# Minibinder design against a bacterial pseudouridine synthase

This site on a bacterial pseudouridine synthase asks a binder to handle several kinds of chemistry at once. An exposed loop presents backbone hydrogen-bonding groups alongside leucine and proline side chains, while the neighbouring strands and loops mix tryptophans with acidic and basic residues. Covering the nonpolar surface means coming close to groups that water already satisfies. All structures and binding outcomes here are computed predictions, and none is a measurement.

Target sequence: MFRYFVLYKPFGILSQFSGEAHTLKAIGDLPSDVYPVGRLDKDSEGLLLLTNDKALNHHLLHPQFGHRRTYLAQVEGAPDEAALRSLESGVAIKVDGKVYHTKPAKANLKNNAPLLPERDPPIRYRKTVPDAWVELTLIEGKNRQVRKMTAAVGYPTLRLVRWSMEDLTIAGFEVGEVREFEKEEIYKCLRLNPSNLQAKTTGGQGRGKKPFSPKRRKGR

Starting binder, 66 residues: SEEELRRRVRALIERLREALRRGDPAEAQRVIDEVYRVTGGEVDRELLRELRELMREAKELRRRQQ

Predicted starting complex, target first:
């Protein structure tokens, strides 16, 4: 039986069950056969999907499918229009020691603060430097990509929260809260049809294809 | 309008306070969910501070009654 959980991952928790401390074990009881879909950095917060649906996991993690992930980034400074346009058109960042040019993205400066819980521990910031919130929607997830992007345009990230994957959000979640979702609801929120992902089990053209193995990802 | 939005949010805040006063975590959560629907997930700084306090109180109420 496939099961689907959404977690508001706290700051300071690794996106894995293995390890001595500060892991997903601290969050609560989950079935032993669910896995996180991707990773959030230890110092990031927000939406983490957990499931034993391997087809969904593979589909959401494979870059070629381009699933949208929306982040709320609190940055040091006050980004201008040029910075936002650069984020949208693409910026050069360093990934695995090489320059990578980010794909097109959507970037909006928030007029008001997002309705999010306070971070614990509190954010370190300088009283004499303004801060702002940028909503950034990406179709990719390179290691620490949002942080690298905002730094590249001159506005380092102070706090990072993954708000949504497609229409699936953590709206109304408390930090560390886990909610279980029905398959139909999850697939609807992710804008996916279960039949398309699982066609190989019902006589699809791909008979004999093996499920893609989950790949280890740093940070996202 | 912005003024109408603020009125709606303040009415929801009053409902949230009452749910917390009565010790009703299910109603508190329903009100919190409505705040997100009405506001699209952002509010001015004054409302933000107030809502964070109430949401923290709601979390504590849920923990005690679990």
């Amino acid at each position: 039986m496939f099961r689907y959980f959404v977690l508001y991952k706290p700051f300071g928790i690794l996106s894995q069950f293995s390890g001595e401390a500060h892991t997903l074990k601290a969050i609560g009881d989950l079935p032993s056969d669910v896995y996180p879909v991707g990773r959030l950095d230890k110092d990031s917060e927000g939406l983490l999907l957990l499931t034993n649906d391997k087809a969904l996991n593979h589909h959401l993690l494979h870059p070629q499918f381009g699933h949208r992930r929306t982040y709320l980034a609190q940055v040091e400074g006050a980004p201008d229009e040029a910075a936002l346009r650069s984020l949208e058109s693409g910026v050069a960042i360093k990934v695995d020691g090489k320059v990578y040019h980010t794909k097109p993205a959507k970037a909006n400066l928030k007029n008001n603060a997002p309705l999010l819980p306070e971070r614990d521990p509190p954010i370190r910031y300088r009283k004499t430097v303004p801060d702002a919130w940028v909503e950034l929607t990406l179709i990719e997830g390179k290691n620490r990509q949002v942080r690298k992007m905002t730094a590249a345009v001159g506005y380092p990230t102070l706090r990072l929260v993954r708000w949504s994957m497609e229409d699936l959000t953590i709206a109304g979640f408390e930090v560390g809260e886990v909610r279980e979702f029905e398959k139909e609801e999850i697939y609807k929120c992710l804008r996916l049809n279960p039949s398309n992902l699982q066609a190989k089990t019902t006589g699809g053209q791909g008979r004999g294809k093996k499920p893609f193995s989950p790949k280890r990802r740093k940070g996202r | 309008s912005e003024e109408e939005l603020r009125r709606r949010v303040r009415a929801l805040i009053e409902r949230l306070r009452e749910a917390l006063r009565r010790g009703d975590p299910a109603e508190a959560q329903r009100v919190i969910d409505e705040v997100y629907r009405v506001t699209g997930g952002e509010v001015d700084r004054e409302l933000l501070r107030e809502l964070r306090e109430l949401m923290r109180e709601a979390k504590e109420l849920r923990r005690r009654q679990q």

In the starting model, the binder's G41 and V43 form backbone hydrogen bonds with target L115 and A113, and its Y36, L48, L51 and M55 surround the L115 side chain. Each variant is built on and compared with the template, the best design so far. Mutations are always in the binder, and residues numbered above 66 belong to the target.

## G41I and R56K

G41, in the binder's loop, bonds to target L115 through its backbone, and R56 in helix 3 forms a salt bridge with target E118. With isoleucine and lysine in their places, the variant is a poorer predicted binder.

I41 keeps the backbone bond and reaches L72, K110 and W163, while K56 loses the bridge and only grazes E174. The lost charge pair or a branched residue straining the loop could be responsible. The template is unchanged.

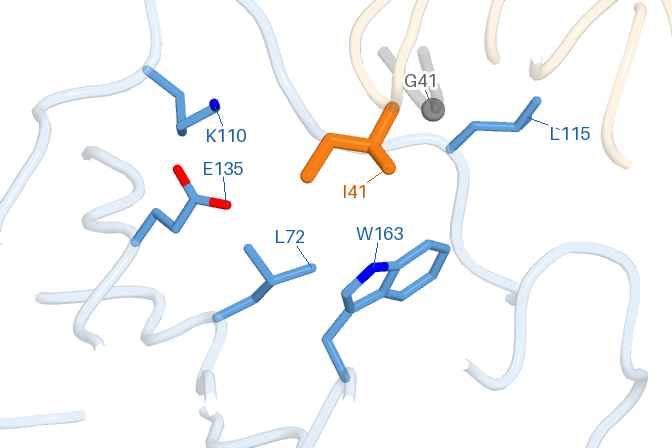
G41I near target L72, K110, L115 and W163, with the old side chain gray, the new one orange and target residues blue. Throughout, dashed lines are the polar contacts of just the one model drawn; some don't hold up in repeat predictions, and the text doesn't count them.

## E42F

Loop residue E42 pairs with target K110, lies against N112 and hydrogen-bonds to its backbone. Phenylalanine here is expected to make a stronger binder.

The ring gives up those polar bonds and spreads across L72, K110, N112, A113 and P114. Elsewhere, binder R45 and R62 gain salt bridges to D131 and E174, while Y36 loses touch with W163 and K59 with E174. Burying this patch is probably worth more than an exposed charge pair. E42F enters the template.

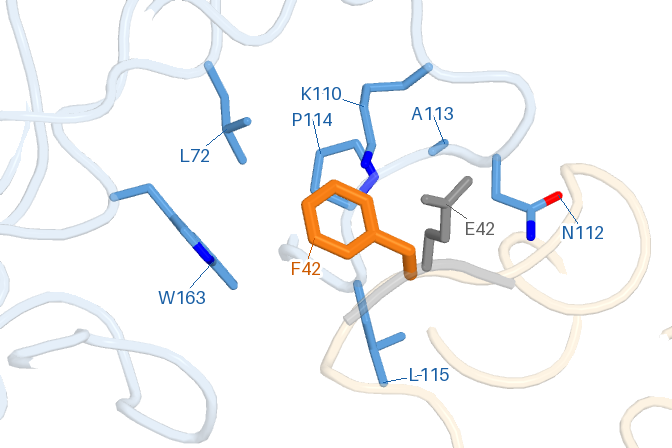
E42F among target L72, K110, N112, A113 and P114.

## F42L

Leucine replaces the ring that spans target L72 and the loop from K110 to P114. Predicted binding is about the same.

L42 touches just L72 and P114, while binder V43 and R52 settle against L115 and L116. A smaller hydrophobe apparently suffices, though the template keeps F42.

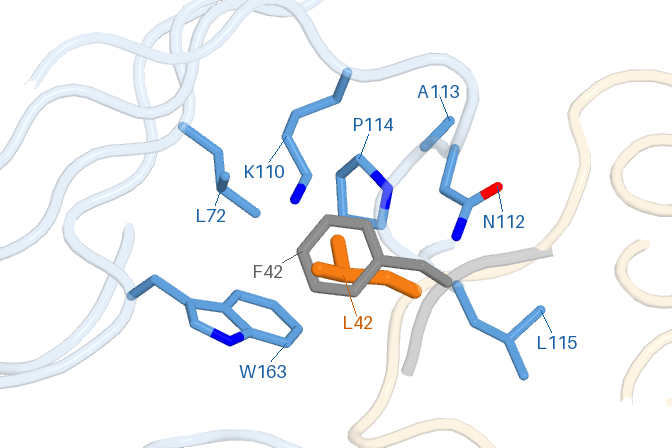
F42L with target L72, P114 and their neighbours.

## Y36T and V43Y

Y36 in helix 2 hydrogen-bonds to the backbone of target L115 and rests against L115, A171 and G172. V43 makes the loop's backbone bond to A113. Changed to threonine and tyrosine respectively, they give a variant predicted to bind far more weakly.

The binder cannot be placed reliably, so its new contacts are unknown. Threonine may leave a gap, or the new tyrosine may crowd the loop. Neither mutation is kept.

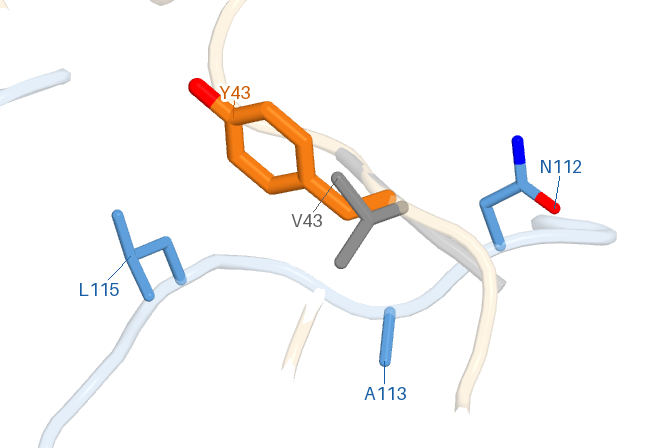
V43Y beside target N112, A113 and L115.

## L48M and R62K

Both mutations fall in helix 3, where L48 contacts target L115 and R62 forms a salt bridge with E174. Together they are expected to hurt badly.

M48 touches A113 and P114 as well as L115. K62 has no lasting partner, although binder K59 returns to E174. The missing bridge or the greater flexibility of methionine may contribute, but the contacts do not readily explain so large a loss. The template stands.

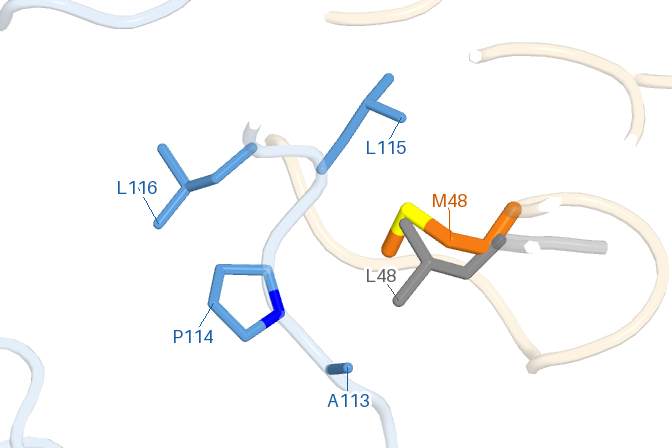
L48M along target A113, P114, L115 and L116.

## G41S and R56Y

Serine replaces G41, the backbone partner of target L115, and tyrosine replaces R56, which in this template only brushes E118. The variant is expected to bind about as well as before.

S41 preserves the backbone bond and meets W163, while Y56 makes no consistent contact. Position 41 thus seems able to take a small side chain. Neither change is adopted.

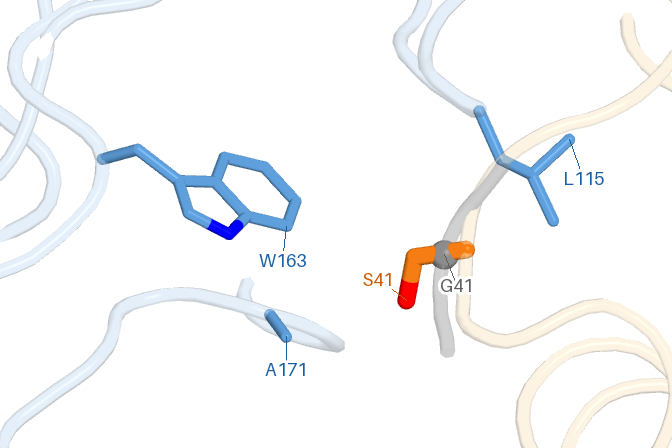
G41S near target L115, W163 and A171.

## E2Q and D44P

E2 in helix 1 and D44 in the loop each make only glancing contact with target N112. With glutamine and proline substituted, the design is predicted to bind more tightly.

Q2 hydrogen-bonds to N112, whereas P44 remains at the margin. Binder V43 now leans on L115, and K59 forms a salt bridge with E174. The gain could come from the new bond, a loop stiffened by proline or the removal of negative charge. Both mutations join the template.

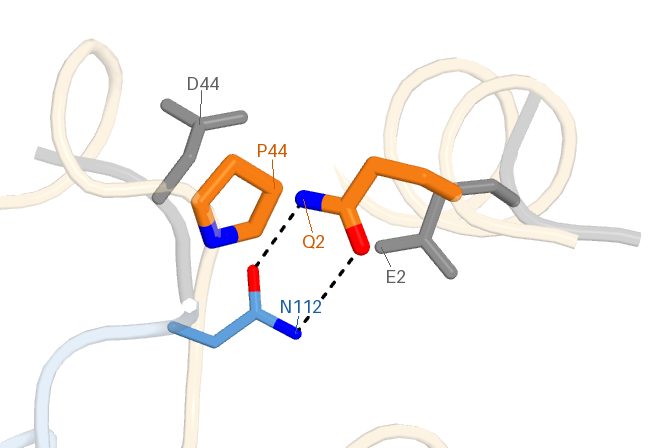
E2Q and D44P around target N112.

## Q2H and R45H

Histidine replaces both Q2, which bonds to target N112, and R45 in helix 3, which now bonds to the backbone of K110 and N111. The result is a poorer predicted binder.

H2 retains the bond to N112, but H45 merely rests against A113. This suggests that histidine lacks the reach for arginine's backbone bonds, although the pairing leaves the cause uncertain. Both are discarded.

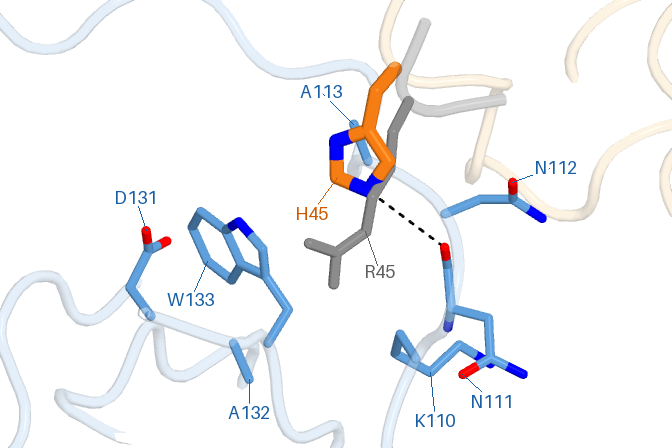
R45H with target K110, N111, A113 and W133.

## F42Q and R45Y

F42, which covers the patch around target L72 and P114 and here also reaches W163, becomes glutamine. R45, bonded to the K110 and N111 backbone, becomes tyrosine. This variant is expected to be a much weaker binder.

Q42 contacts only K110, with a hydrogen bond. Y45 keeps the K110 backbone bond and lies against N111, N112, A113 and W133. Those additions probably cannot make up for uncovering the nonpolar patch, and the template stays as it was.

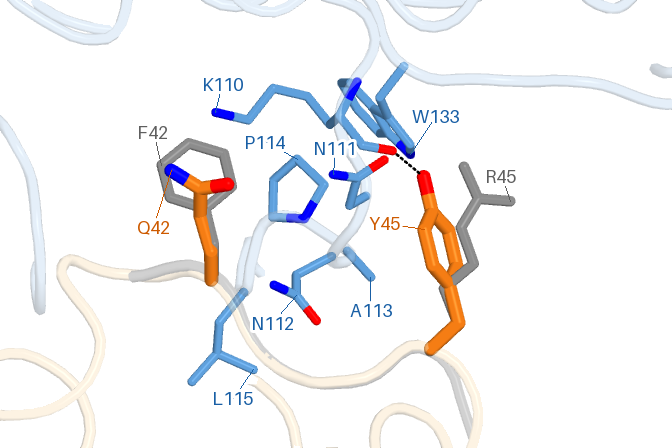
F42Q and R45Y along target K110 to L115, with W133.

## F42K

Lysine alone now replaces the phenylalanine that lies over target L72, P114 and their neighbours. Predicted binding is far weaker.

K42 still touches L72, K110, N112 and A113 and even forms a salt bridge with E135, but it loses P114 and W163. The new bridge likely fails to repay the cost of placing a charge on nonpolar surface next to K110. F42 is retained.

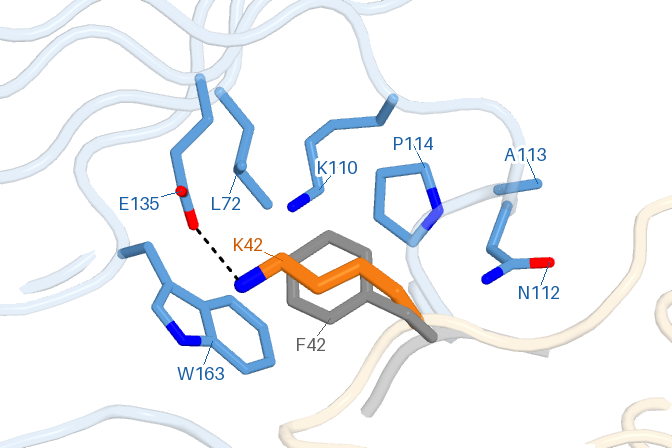
F42K among target L72, K110, P114, E135 and W163.

## F42E and L48Y

The original glutamate returns in place of F42 on the target's L72 patch, and tyrosine replaces L48, which sits against L115. The combination is a far poorer predicted binder.

E42 regains its bridge to K110 but leaves L72 and P114. Y48 touches A113 and L115 and bonds to the L116 backbone, while binder R52 draws away from E118 and R159. Losing the ring probably accounts for some of the drop, leaving the effect of Y48 unresolved. Neither is kept.

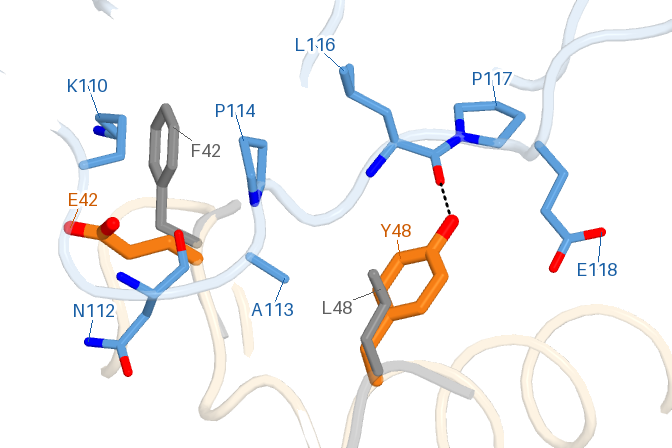
F42E and L48Y with target K110, N112, A113 and L116.

## Y36H and F42E

Histidine replaces Y36, which bonds to the target L115 backbone and contacts L115, A171 and G172, while glutamate again replaces F42 over L72 and P114. The pair is expected to hurt severely.

H36 touches only L115, without the hydrogen bond, and E42 engages only K110. Two parts of the interface seem to be weakened at once, so the template keeps both original rings.

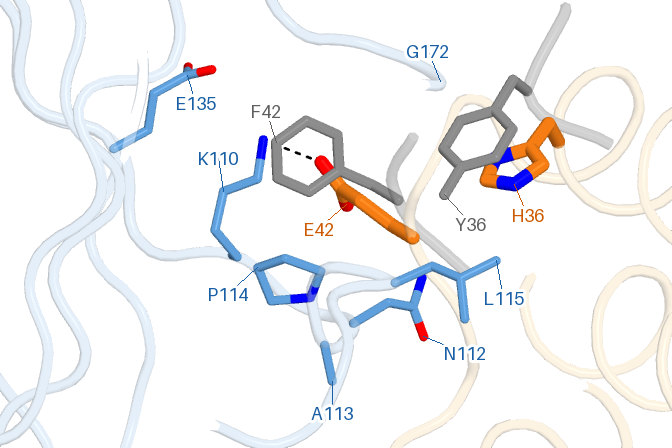
F42E and Y36H near target K110, P114, L115 and G172.

## F42E and P44D

Two loop positions revert to their starting residues: F42, on the target's nonpolar patch, and P44, which just skims N112. The variant is predicted to bind much more weakly.

E42 recovers its polar bonds to K110 and N112, and D44 stays peripheral. The contacts of Q2 with N112 and V43 with L115 disappear, as does the K59 bridge to E174. All had arrived with E2Q and D44P, which hints that proline helps position the binder. The template is unchanged.

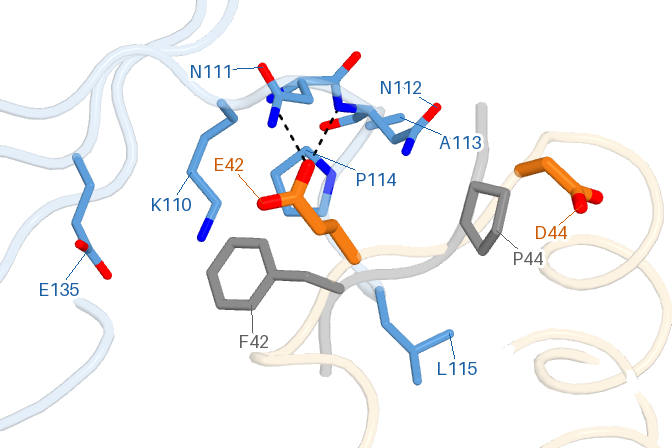
F42E and P44D beside target K110, N112, P114 and L115.

## R45V and L48K

In helix 3, valine replaces R45, the partner of the target's K110 and N111 backbone, and lysine replaces L48 next to L115. A weaker binder is expected.

V45 hardly reaches the target, and K48 trades contact with L115 for a bond to the P114 backbone. Binder Y36 and R52 also lose their bonds to the target backbone. A charge beside L115 may disturb the fit, though losing arginine could matter too. Neither mutation is carried forward.

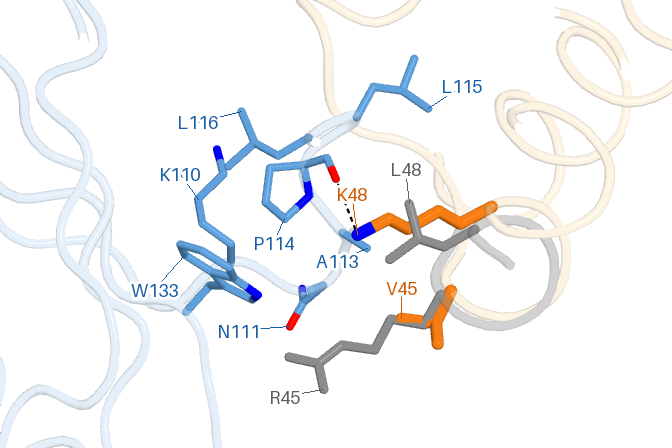
L48K and R45V with target K110, N111, P114 and L115.

## F42W

Tryptophan puts a larger ring in place of F42 over target L72 and P114. Predicted binding is essentially unchanged.

W42 covers much the same surface, touching W133 instead of W163, and binder Y36 gains a bond to the G172 backbone. As with leucine, hydrophobic character seems to count for more than size. F42 stays.

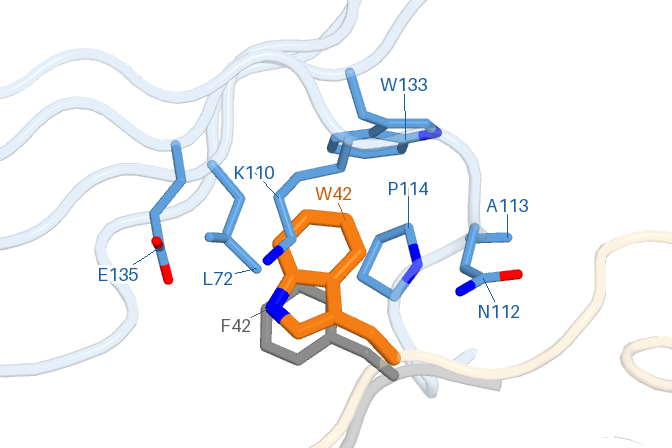
F42W among target L72, K110, P114 and W133.

## P25A and K59W

Alanine replaces P25 in helix 2, which has no stable contact with the target, and tryptophan replaces K59 in helix 3, which pairs with target E174. This variant is a better predicted binder.

A25 remains off the interface, while W59 lies against E174 and E177. Binder Y36 gains contact with W163 and a bond to the G172 backbone, R52 meets L116, and R62 loses its bridge to E174. The broad ring may seat this end of the helix better, but an indirect effect of A25 cannot be excluded. Both mutations are kept.

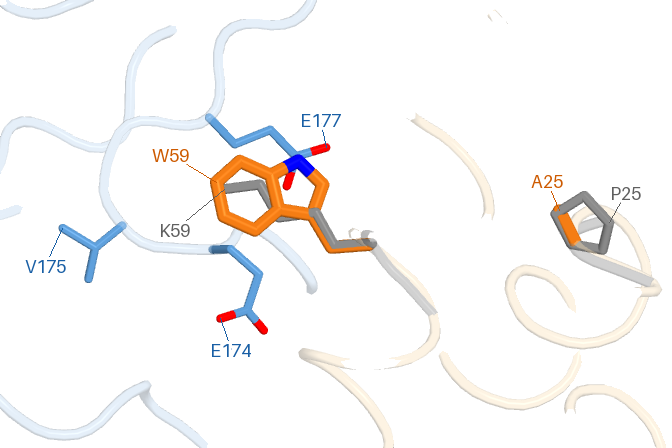
K59W and P25A with target E174, V175 and E177, the old binder overlaid on the new pose.

## The design with E2Q, P25A, E42F, D44P and K59W

This last template is the best overall. It is predicted to bind far more tightly than the starting design, and its interface is modelled with confidence.

Final sequence: SQEELRRRVRALIERLREALRRGDAAEAQRVIDEVYRVTGGFVPRELLRELRELMREAWELRRRQQ

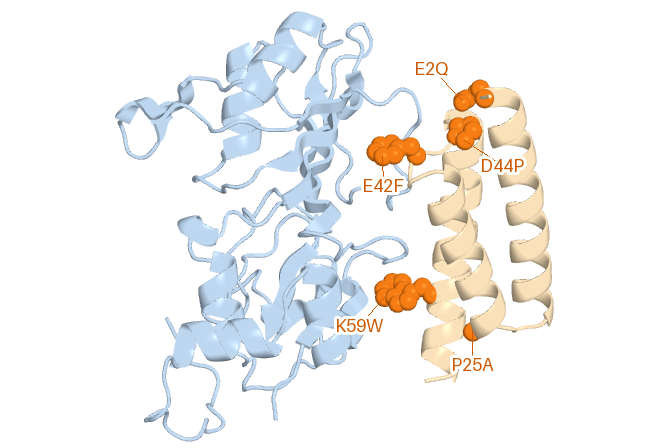
The whole final complex, with the target pale blue, the binder pale orange and side chains that differ from the start as orange spheres.

## What this target wants from a binder

The predictions favor a binder that pairs its backbone with the target loop through positions 41 and 43 and encloses target L115 with Y36, V43, L48, L51 and M55. Y36 and R52 add hydrogen bonds to the target backbone. Every variant that changes Y36, R45 or L48 fares worse, though always with a second mutation, so keeping them is the cautious choice. Glycine or serine appears to suit position 41.

The clearest preference is for a hydrophobic side chain at position 42, over target L72 and P114. Phenylalanine, leucine and tryptophan do about equally well. Glutamate and lysine are best avoided there despite their salt bridges, and glutamine also looks unfavorable, although it appears only in a pair.

At the edges, the predictions favor Q2 together with P44 near target N112, and W59 against E174 and E177 together with A25, without separating the partners in either pair. They argue against gaining a polar bond at the expense of nonpolar cover over the target's L72, P114 or L115.